Biochemist: Which surface does the binder cover? The target is an RNA-binding protein from Candidatus Cloacimonadota, possibly just one domain, and the binder is a nanobody.

Target: MKRVGKILEKVIKDLGIYKRFNEQKSLLYWNESVGDRISGKTKPLYAKNGKLIVEVENNVWMNELSFLKPEIIKKINQKIGSNAIDDILFFLKRG

Starting nanobody: QVQLVESGGGLVQPGRSLRLSCAASGYTISDDPVAWYRQAPGKQRELVASIRSDGKTLYADSVKGRFTISRDNGKNTVYLQMNSLKPEDTAVYYCNVILDDYWGQGTQVTVSS

In silico complex, binder last:
């Protein structure tokens, strides 16, 4: 019968939901992962496919944050408890 | 309890050198990026240099080639070697654990003839 196929399909669906849930936690943990000064100049927008999208107030912060990216990813994933995020993409606020 | 204590500031003539130290207690700084910032009177606080936990560094253009940030994890200390000092380097220098937003009290550097 198809009982093994149904069990496998549920496991795959649950893993996909779990992955998206963990990705979304990155938005919740942004502020405490980067501290008050950086969080006051940034806004996490969304997370998808392992990428966290963050809006940045001005160009001065873009260079510093790009330099810090590996450190920030490490802190976020540590708080999530999994390797949910593998990159952060910074975009300058246009207004 | 986390403390960052800066030292090594002072009054020096242009062209001379100073070495700043930032000693941490209650916190292991080897795991996190650390920066030196400075603030001159009437100006905004600006990044001087940063060092990541993997040893990579970033410098402001105004100090590149003259200043060197370094880390001694055995002493839980970060340094800023400041060579060829100019009057424009006059400021209070602050040590900062960037991602946890810990700051020292600052050390004054004055470069004057």

Structural biologist: A mostly helical patch, where the target's Val34, Phe67, Leu68 and Ile72 lie among the charged Arg37, Glu64, Glu71 and Lys75. Numbering is sequential along each chain, rather than by an antibody scheme. All structures, and all verdicts on binding, are computed rather than measured.

Biochemist: What does the first candidate, S50I/R52S in CDR2, do?

Structural biologist: It ranks worse. Ile50 reaches the target's Glu64 as well as Phe67. However, Arg52 hydrogen-bonds to the Phe67 backbone and lies against Phe67, Pro70 and Glu71, whereas serine keeps only the Phe67 packing. Losing that reach is a plausible cause, though the substitutions aren't separated.

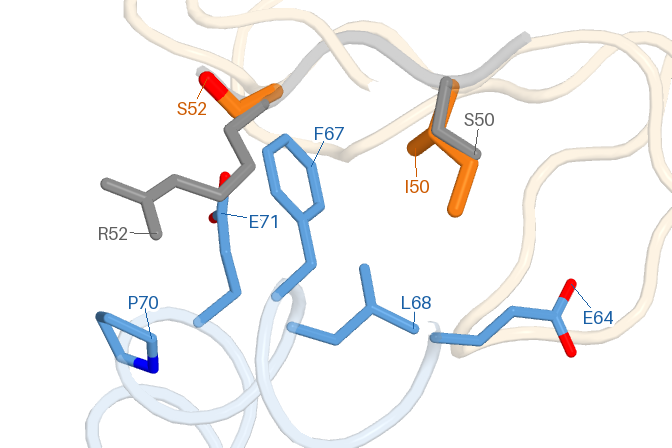
S50I/R52S near the target's Glu64, Phe67 and Glu71, with old side chains gray, new ones orange and target residues blue. These views use one predicted model apiece and draw its polar contacts as dashes; the discussion ignores those that don't recur across predictions.

Biochemist: And T57S, in the same loop?

Structural biologist: It is predicted to be tolerated, without gain, so the parent sequence stays. Either side chain only grazes the target's Phe67. The hydrogen bond to the target's Glu64 passes from the binder's Tyr37 to Ser50, apparently an even trade.

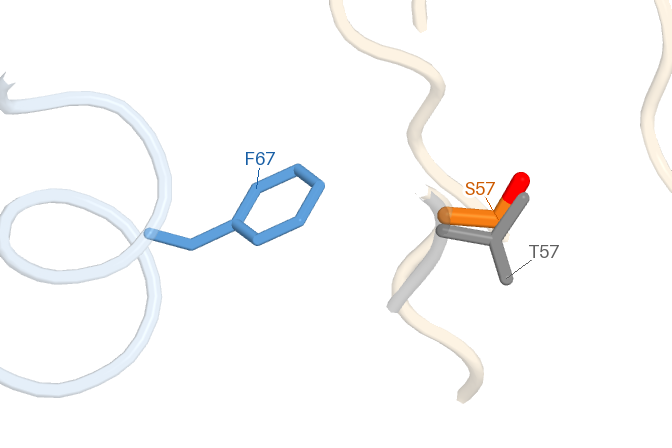
T57S beside the target's Phe67.

Biochemist: How about R52I/K56R/L99F/D100F, spanning CDR2 and CDR3?

Structural biologist: That is predicted to be severely damaging, and the binder can't be placed reliably. It removes Arg52, the Asp100 salt bridge to the target's Lys75, and Leu99, which nestles among the target's Val34, Glu71, Ile72 and Lys75. No single substitution can be blamed.

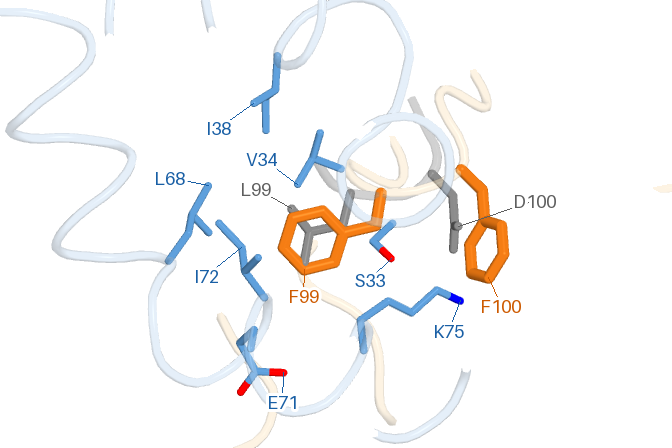
L99F and D100F near the target's Val34, Ile72 and Lys75.

Biochemist: What happens with D31N/S50T/R52P/S53Y, in CDR1 and CDR2?

Structural biologist: It ranks far worse, with no dependable binding mode. Proline cannot donate Arg52's hydrogen bond and may distort the loop, while tyrosine is much bulkier than Ser53, which hydrogen-bonds to the target's Glu71. Either could contribute.

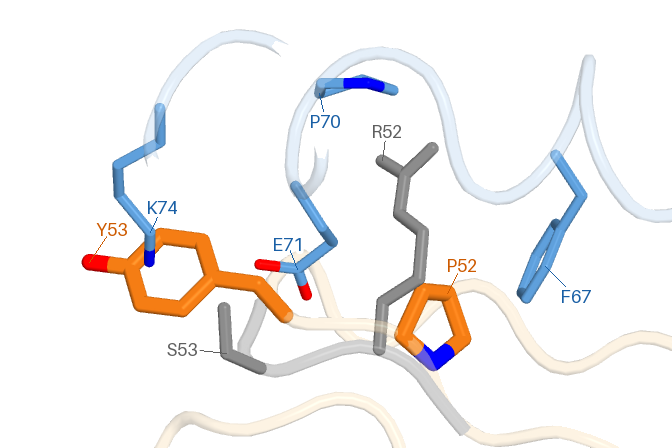
R52P and S53Y laid onto the parent's pose, by the target's Phe67, Pro70 and Glu71.

Biochemist: What about L58K, in CDR2?

Structural biologist: The modelled interface improves, and this becomes the parent sequence. Like leucine, lysine lays its hydrocarbon stem against the target's Phe67, but its amino group adds a hydrogen bond to the Asn63 backbone. That probably explains the gain. The binder's Ser50 also takes over Tyr37's bond to Glu64, but that swap brought no benefit with T57S.

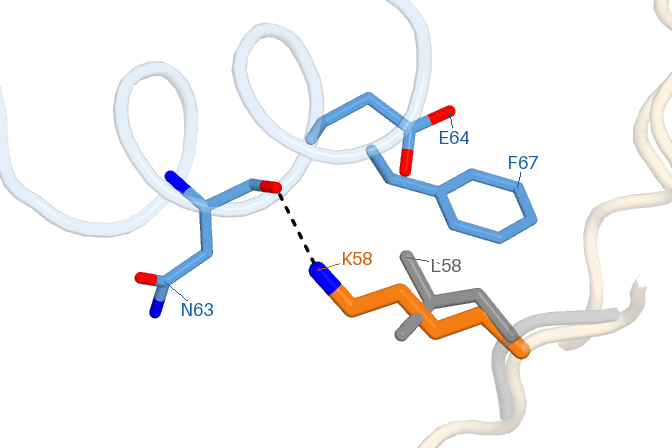
L58K with the target's Asn63, Glu64 and Phe67.

Biochemist: And K56R/K58L from there?

Structural biologist: It underperforms in silico. Arg56, like the lysine, merely brushes the target's Phe67. Leu58 gives up the Asn63 bond, and Ser50 loses Glu64. New hydrogen bonds to the target's Lys74 evidently don't compensate, which supports a polar tip at position 58.

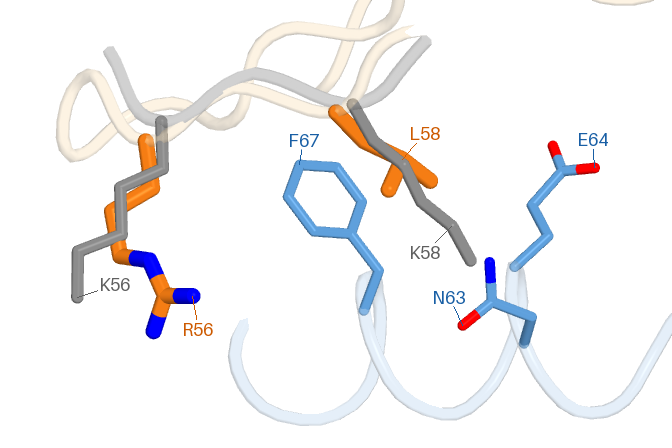
K56R/K58L near the target's Asn63, Glu64 and Phe67.

Biochemist: What does L99S do in CDR3?

Structural biologist: It is predicted to diminish binding sharply, leaving the binder's position uncertain. Leu99 covers the target's Val34 and Ile72 and the stems of Glu71 and Lys75, and its backbone bonds to Gly35. Small, polar serine presumably can't fill that space. As a lone substitution, it marks position 99 as an anchor.

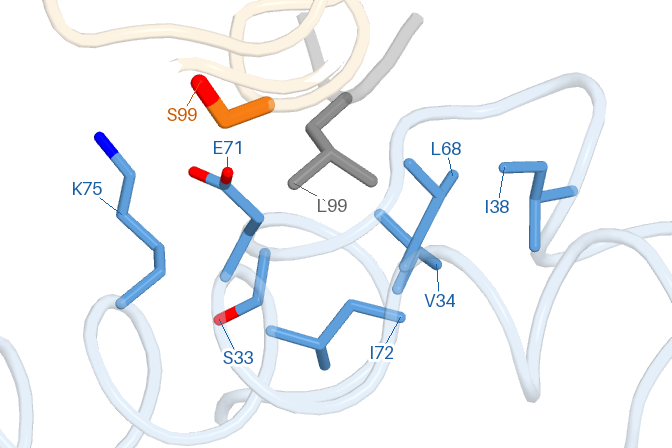
L99S among the target's Val34, Glu71, Ile72 and Lys75.

Biochemist: How does D31S/S50D/S53V/D100K fare, across all three loops?

Structural biologist: It ranks better, and all four substitutions carry forward. Lys58 exchanges its Asn63 bond for a salt bridge with the target's Glu64. Val53 keeps the backbone bond to Glu71 and replaces the side-chain bond with packing, while Ser31 stays peripheral. Yet Asp50 now sits near the target's Glu64, and Lys100 near Lys75, both like-charge pairings. The new bridge may outweigh them, but the contacts don't fully explain the gain.

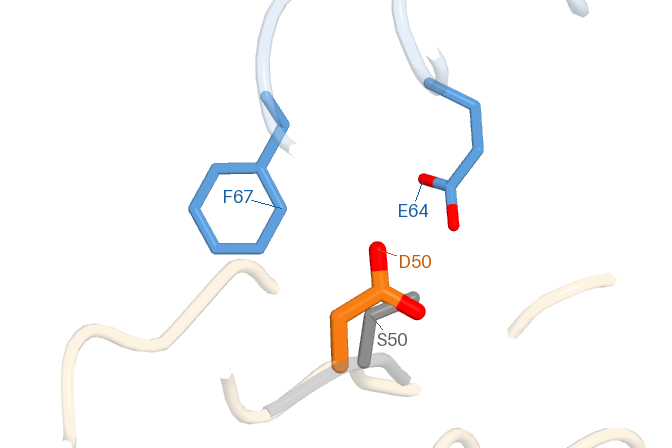
S50D beside the target's Glu64 and Phe67.

Biochemist: Then K100R, in CDR3?

Structural biologist: The ranking is essentially unchanged, so lysine stays. Arginine holds the same positive charge near the target's Lys75 and makes no new contact.

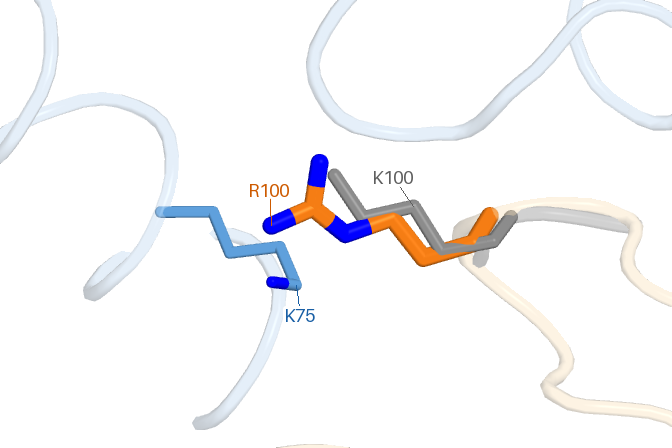
K100R next to the target's Lys75.

Biochemist: What about P33Y, in CDR1?

Structural biologist: The modelled interface deteriorates badly. Pro33 fits against the target's Leu68 and Glu71, whereas with tyrosine no trustworthy arrangement emerges. I infer that the ring is too large here, or that the loop needs proline's rigidity.

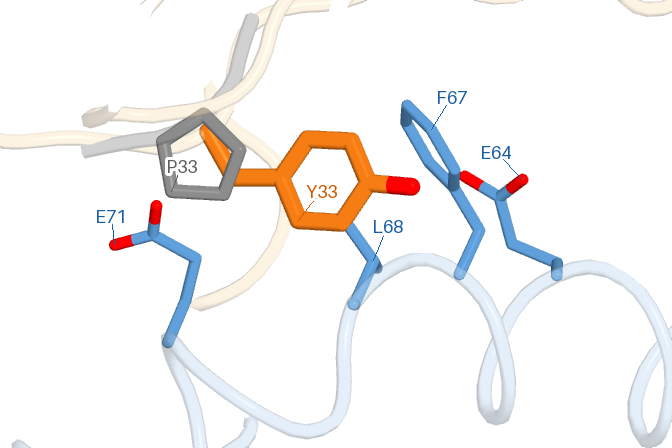
P33Y laid onto the parent's pose, near the target's Leu68 and Glu71.

Biochemist: And D50P/R52Y/I98S/L99E, in CDR2 and CDR3?

Structural biologist: It ranks far worse and has no reliable placement. Ile98, which rests against the target's Leu68, becomes small and polar, while position 99 brings a charge to a largely hydrophobic spot. With Arg52 and Asp50 gone too, the causes can't be untangled.

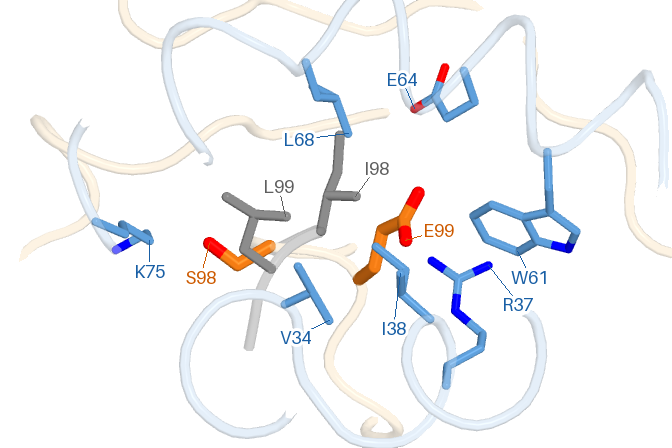
I98S and L99E laid onto the parent's pose, by the target's Val34, Ile38 and Leu68.

Biochemist: What comes of K56F/I98F, in those same loops?

Structural biologist: It is predicted to be strongly damaging. Phe56 hardly meets the target, while Phe98 extends beyond Leu68 to the target's Ile38, Trp61 and Glu64. The contacts don't explain the drop. Crowding at 98 or an exposed ring at 56 might, so extra contacts needn't mean a better fit.

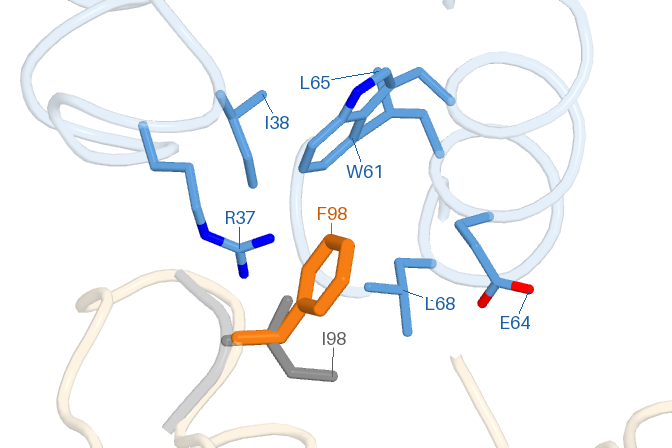
I98F among the target's Ile38, Trp61, Glu64 and Leu68.

Biochemist: How about D50S/L99I?

Structural biologist: That underperforms the parent sequence in silico. Ser50 regains its hydrogen bond to the target's Glu64, but Ile99 retains only Val34 and Lys75, losing Glu71, Ile72 and the Gly35 backbone bond. Isoleucine branches closer to the backbone and may fit less well, though losing Asp50 could also matter.

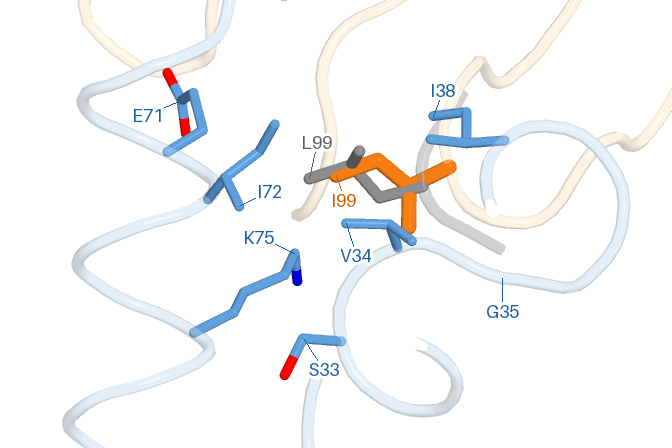
L99I near the target's Val34, Gly35, Ile72 and Lys75.

Biochemist: And D50N/D101S, again in CDR2 and CDR3?

Structural biologist: It is predicted to diminish binding. Asp101's salt bridge with the target's Arg37 gives way to a hydrogen bond from serine to that residue's backbone. Asn50 removes a like-charge pairing, but Lys58 leaves the target's Glu64 for Asn63. Either lost bridge could be responsible.

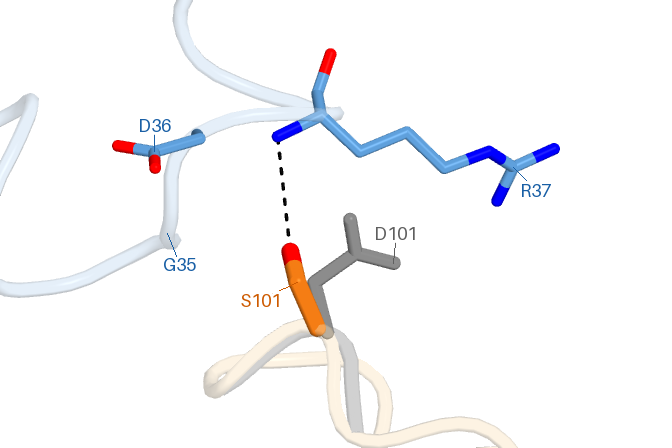
D101S beside the target's Asp36 and Arg37.

Biochemist: What does D32E/V53T/T57F/L99M do?

Structural biologist: Together they are predicted to be tolerated, with no advantage, so none is kept. Glu32 preserves the salt bridge to the target's Lys75, Thr53 adds a hydrogen bond to Glu71, and Phe57 remains marginal. Met99 loses the Gly35 bond but covers the same residues as leucine, suggesting that a flexible hydrophobic chain can serve.

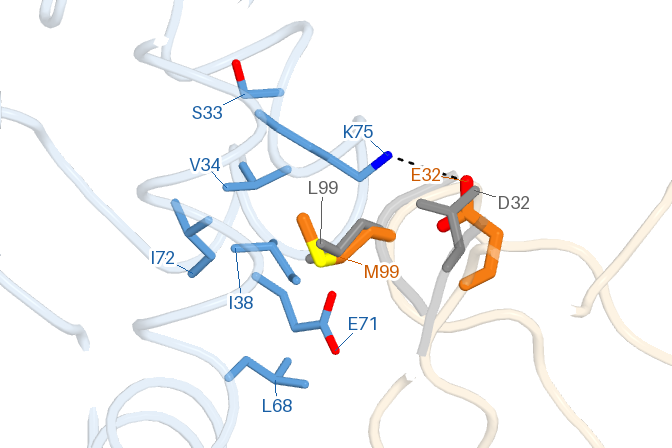
D32E and L99M near the target's Val34, Ile72 and Lys75.

Biochemist: And D50R on its own?

Structural biologist: It ranks worse. Arginine still touches the target's Phe67 but forms no salt bridge with Glu64, and the bridge from Lys58 disappears. That bridge is also absent with Asn50, so Asp50 may help position the binder's lysine, although it survives the return to serine.

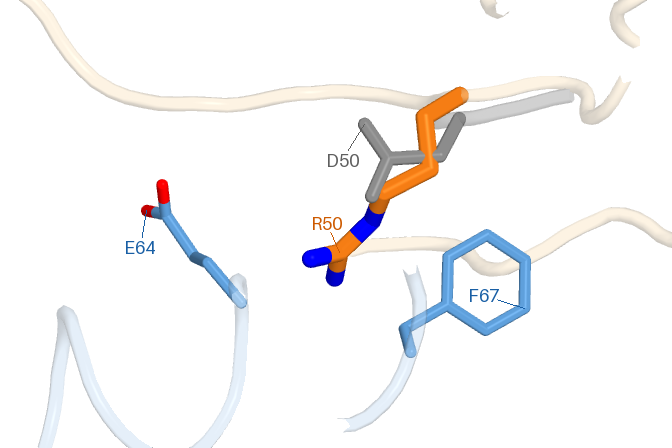
D50R with the target's Glu64 and Phe67.

Biochemist: How does D50Y/R52L/I98T/L99R fare?

Structural biologist: The modelled interface deteriorates drastically, with no credible docking. Leu52 cannot make arginine's hydrogen bond, Thr98 offers the target's Leu68 less hydrophobic surface, and Arg99 would bring positive charge toward the target's Lys75. Any of these, or the bulk of Tyr50, might contribute.

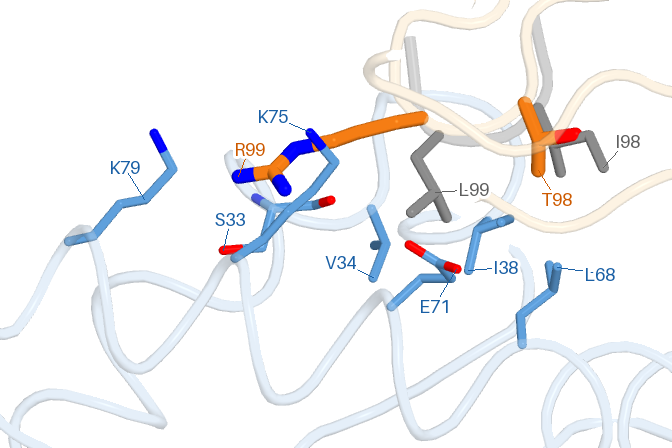
I98T and L99R laid onto the parent's pose, near the target's Val34, Leu68 and Lys75.

Biochemist: What about V53S/L99W?

Structural biologist: It is predicted to boost binding and becomes the parent sequence. Trp99 keeps the target's Val34, Ile72 and Lys75 and reaches Ile38 and Leu68, while giving up Glu71 and Gly35. Ser53 restores its side-chain bond to Glu71, and Arg52 now touches Leu68. The binder's Asp32 loses its bridge to Lys75, while Lys100 no longer crowds that charge. Broader hydrophobic coverage is a likely benefit, but serine may share the credit.

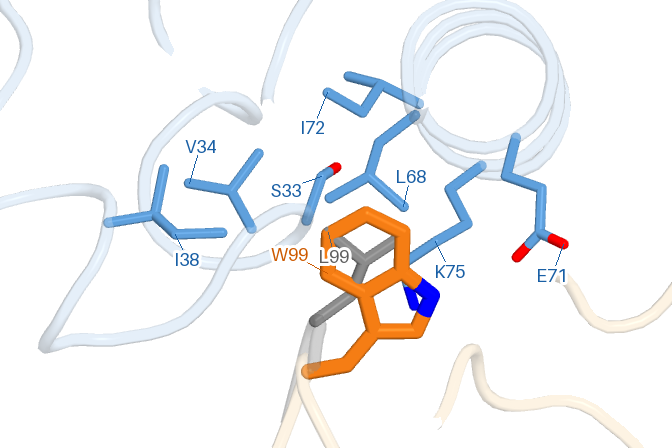
L99W among the target's Val34, Ile38, Leu68, Ile72 and Lys75.

Biochemist: And S53L, in CDR2?

Structural biologist: It ranks far worse, so serine stays. Leucine keeps the backbone bond to the target's Glu71 but trades the hydroxyl bond for packing. Valine did likewise in a candidate that improved, so the lost bond alone seems insufficient. Leucine's greater length may be the problem, at least alongside Trp99.

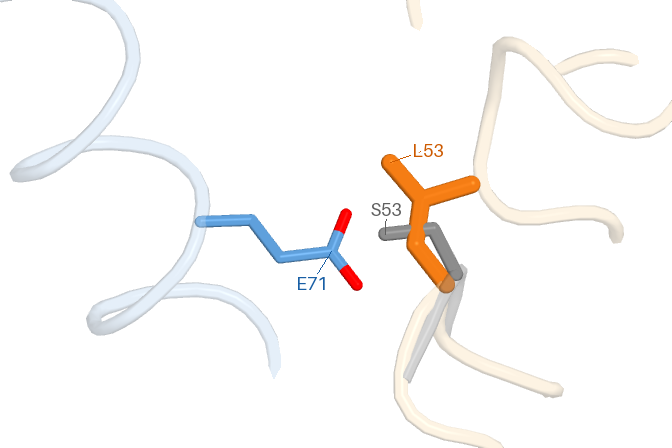
S53L against the target's Glu71.

Biochemist: Which design is best overall?

Structural biologist: The one carrying D31S/S50D/L58K/L99W/D100K, with position 53 back at serine. It ranks far better than the start, and its interface is predicted with confidence.

Final nanobody: QVQLVESGGGLVQPGRSLRLSCAASGYTISSDPVAWYRQAPGKQRELVADIRSDGKTKYADSVKGRFTISRDNGKNTVYLQMNSLKPEDTAVYYCNVIWKDYWGQGTQVTVSS

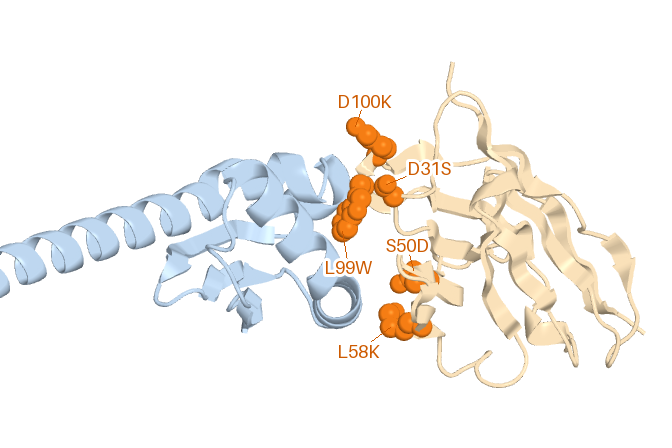
The final complex, with the target pale blue, the binder pale orange and side chains that differ from the start as orange spheres.

Biochemist: So what does this target want from a binder?

Structural biologist: The predictions favor a large hydrophobic side chain at binder position 99, with tryptophan covering the target's Val34, Ile38, Leu68 and Ile72, and with Pro33 and Ile98 against Leu68. Around the target's Phe67, they favor long residues with polar tips: Arg52 bonding to its backbone, and Lys58 pairing with Glu64, perhaps helped by Asp50. A compact residue at 53 suits the target's Glu71, while Asp101, Asn96 and Tyr37 supply charge and hydrogen bonds for the target's Arg37. Positions 57 and 100 look more forgiving.

The predictions argue against serine at 99, tyrosine at 33, leucine at 53 and arginine at 50. Replacing Arg52, Ile98 or Asp101 also looks unfavorable, though that evidence comes only from combined substitutions.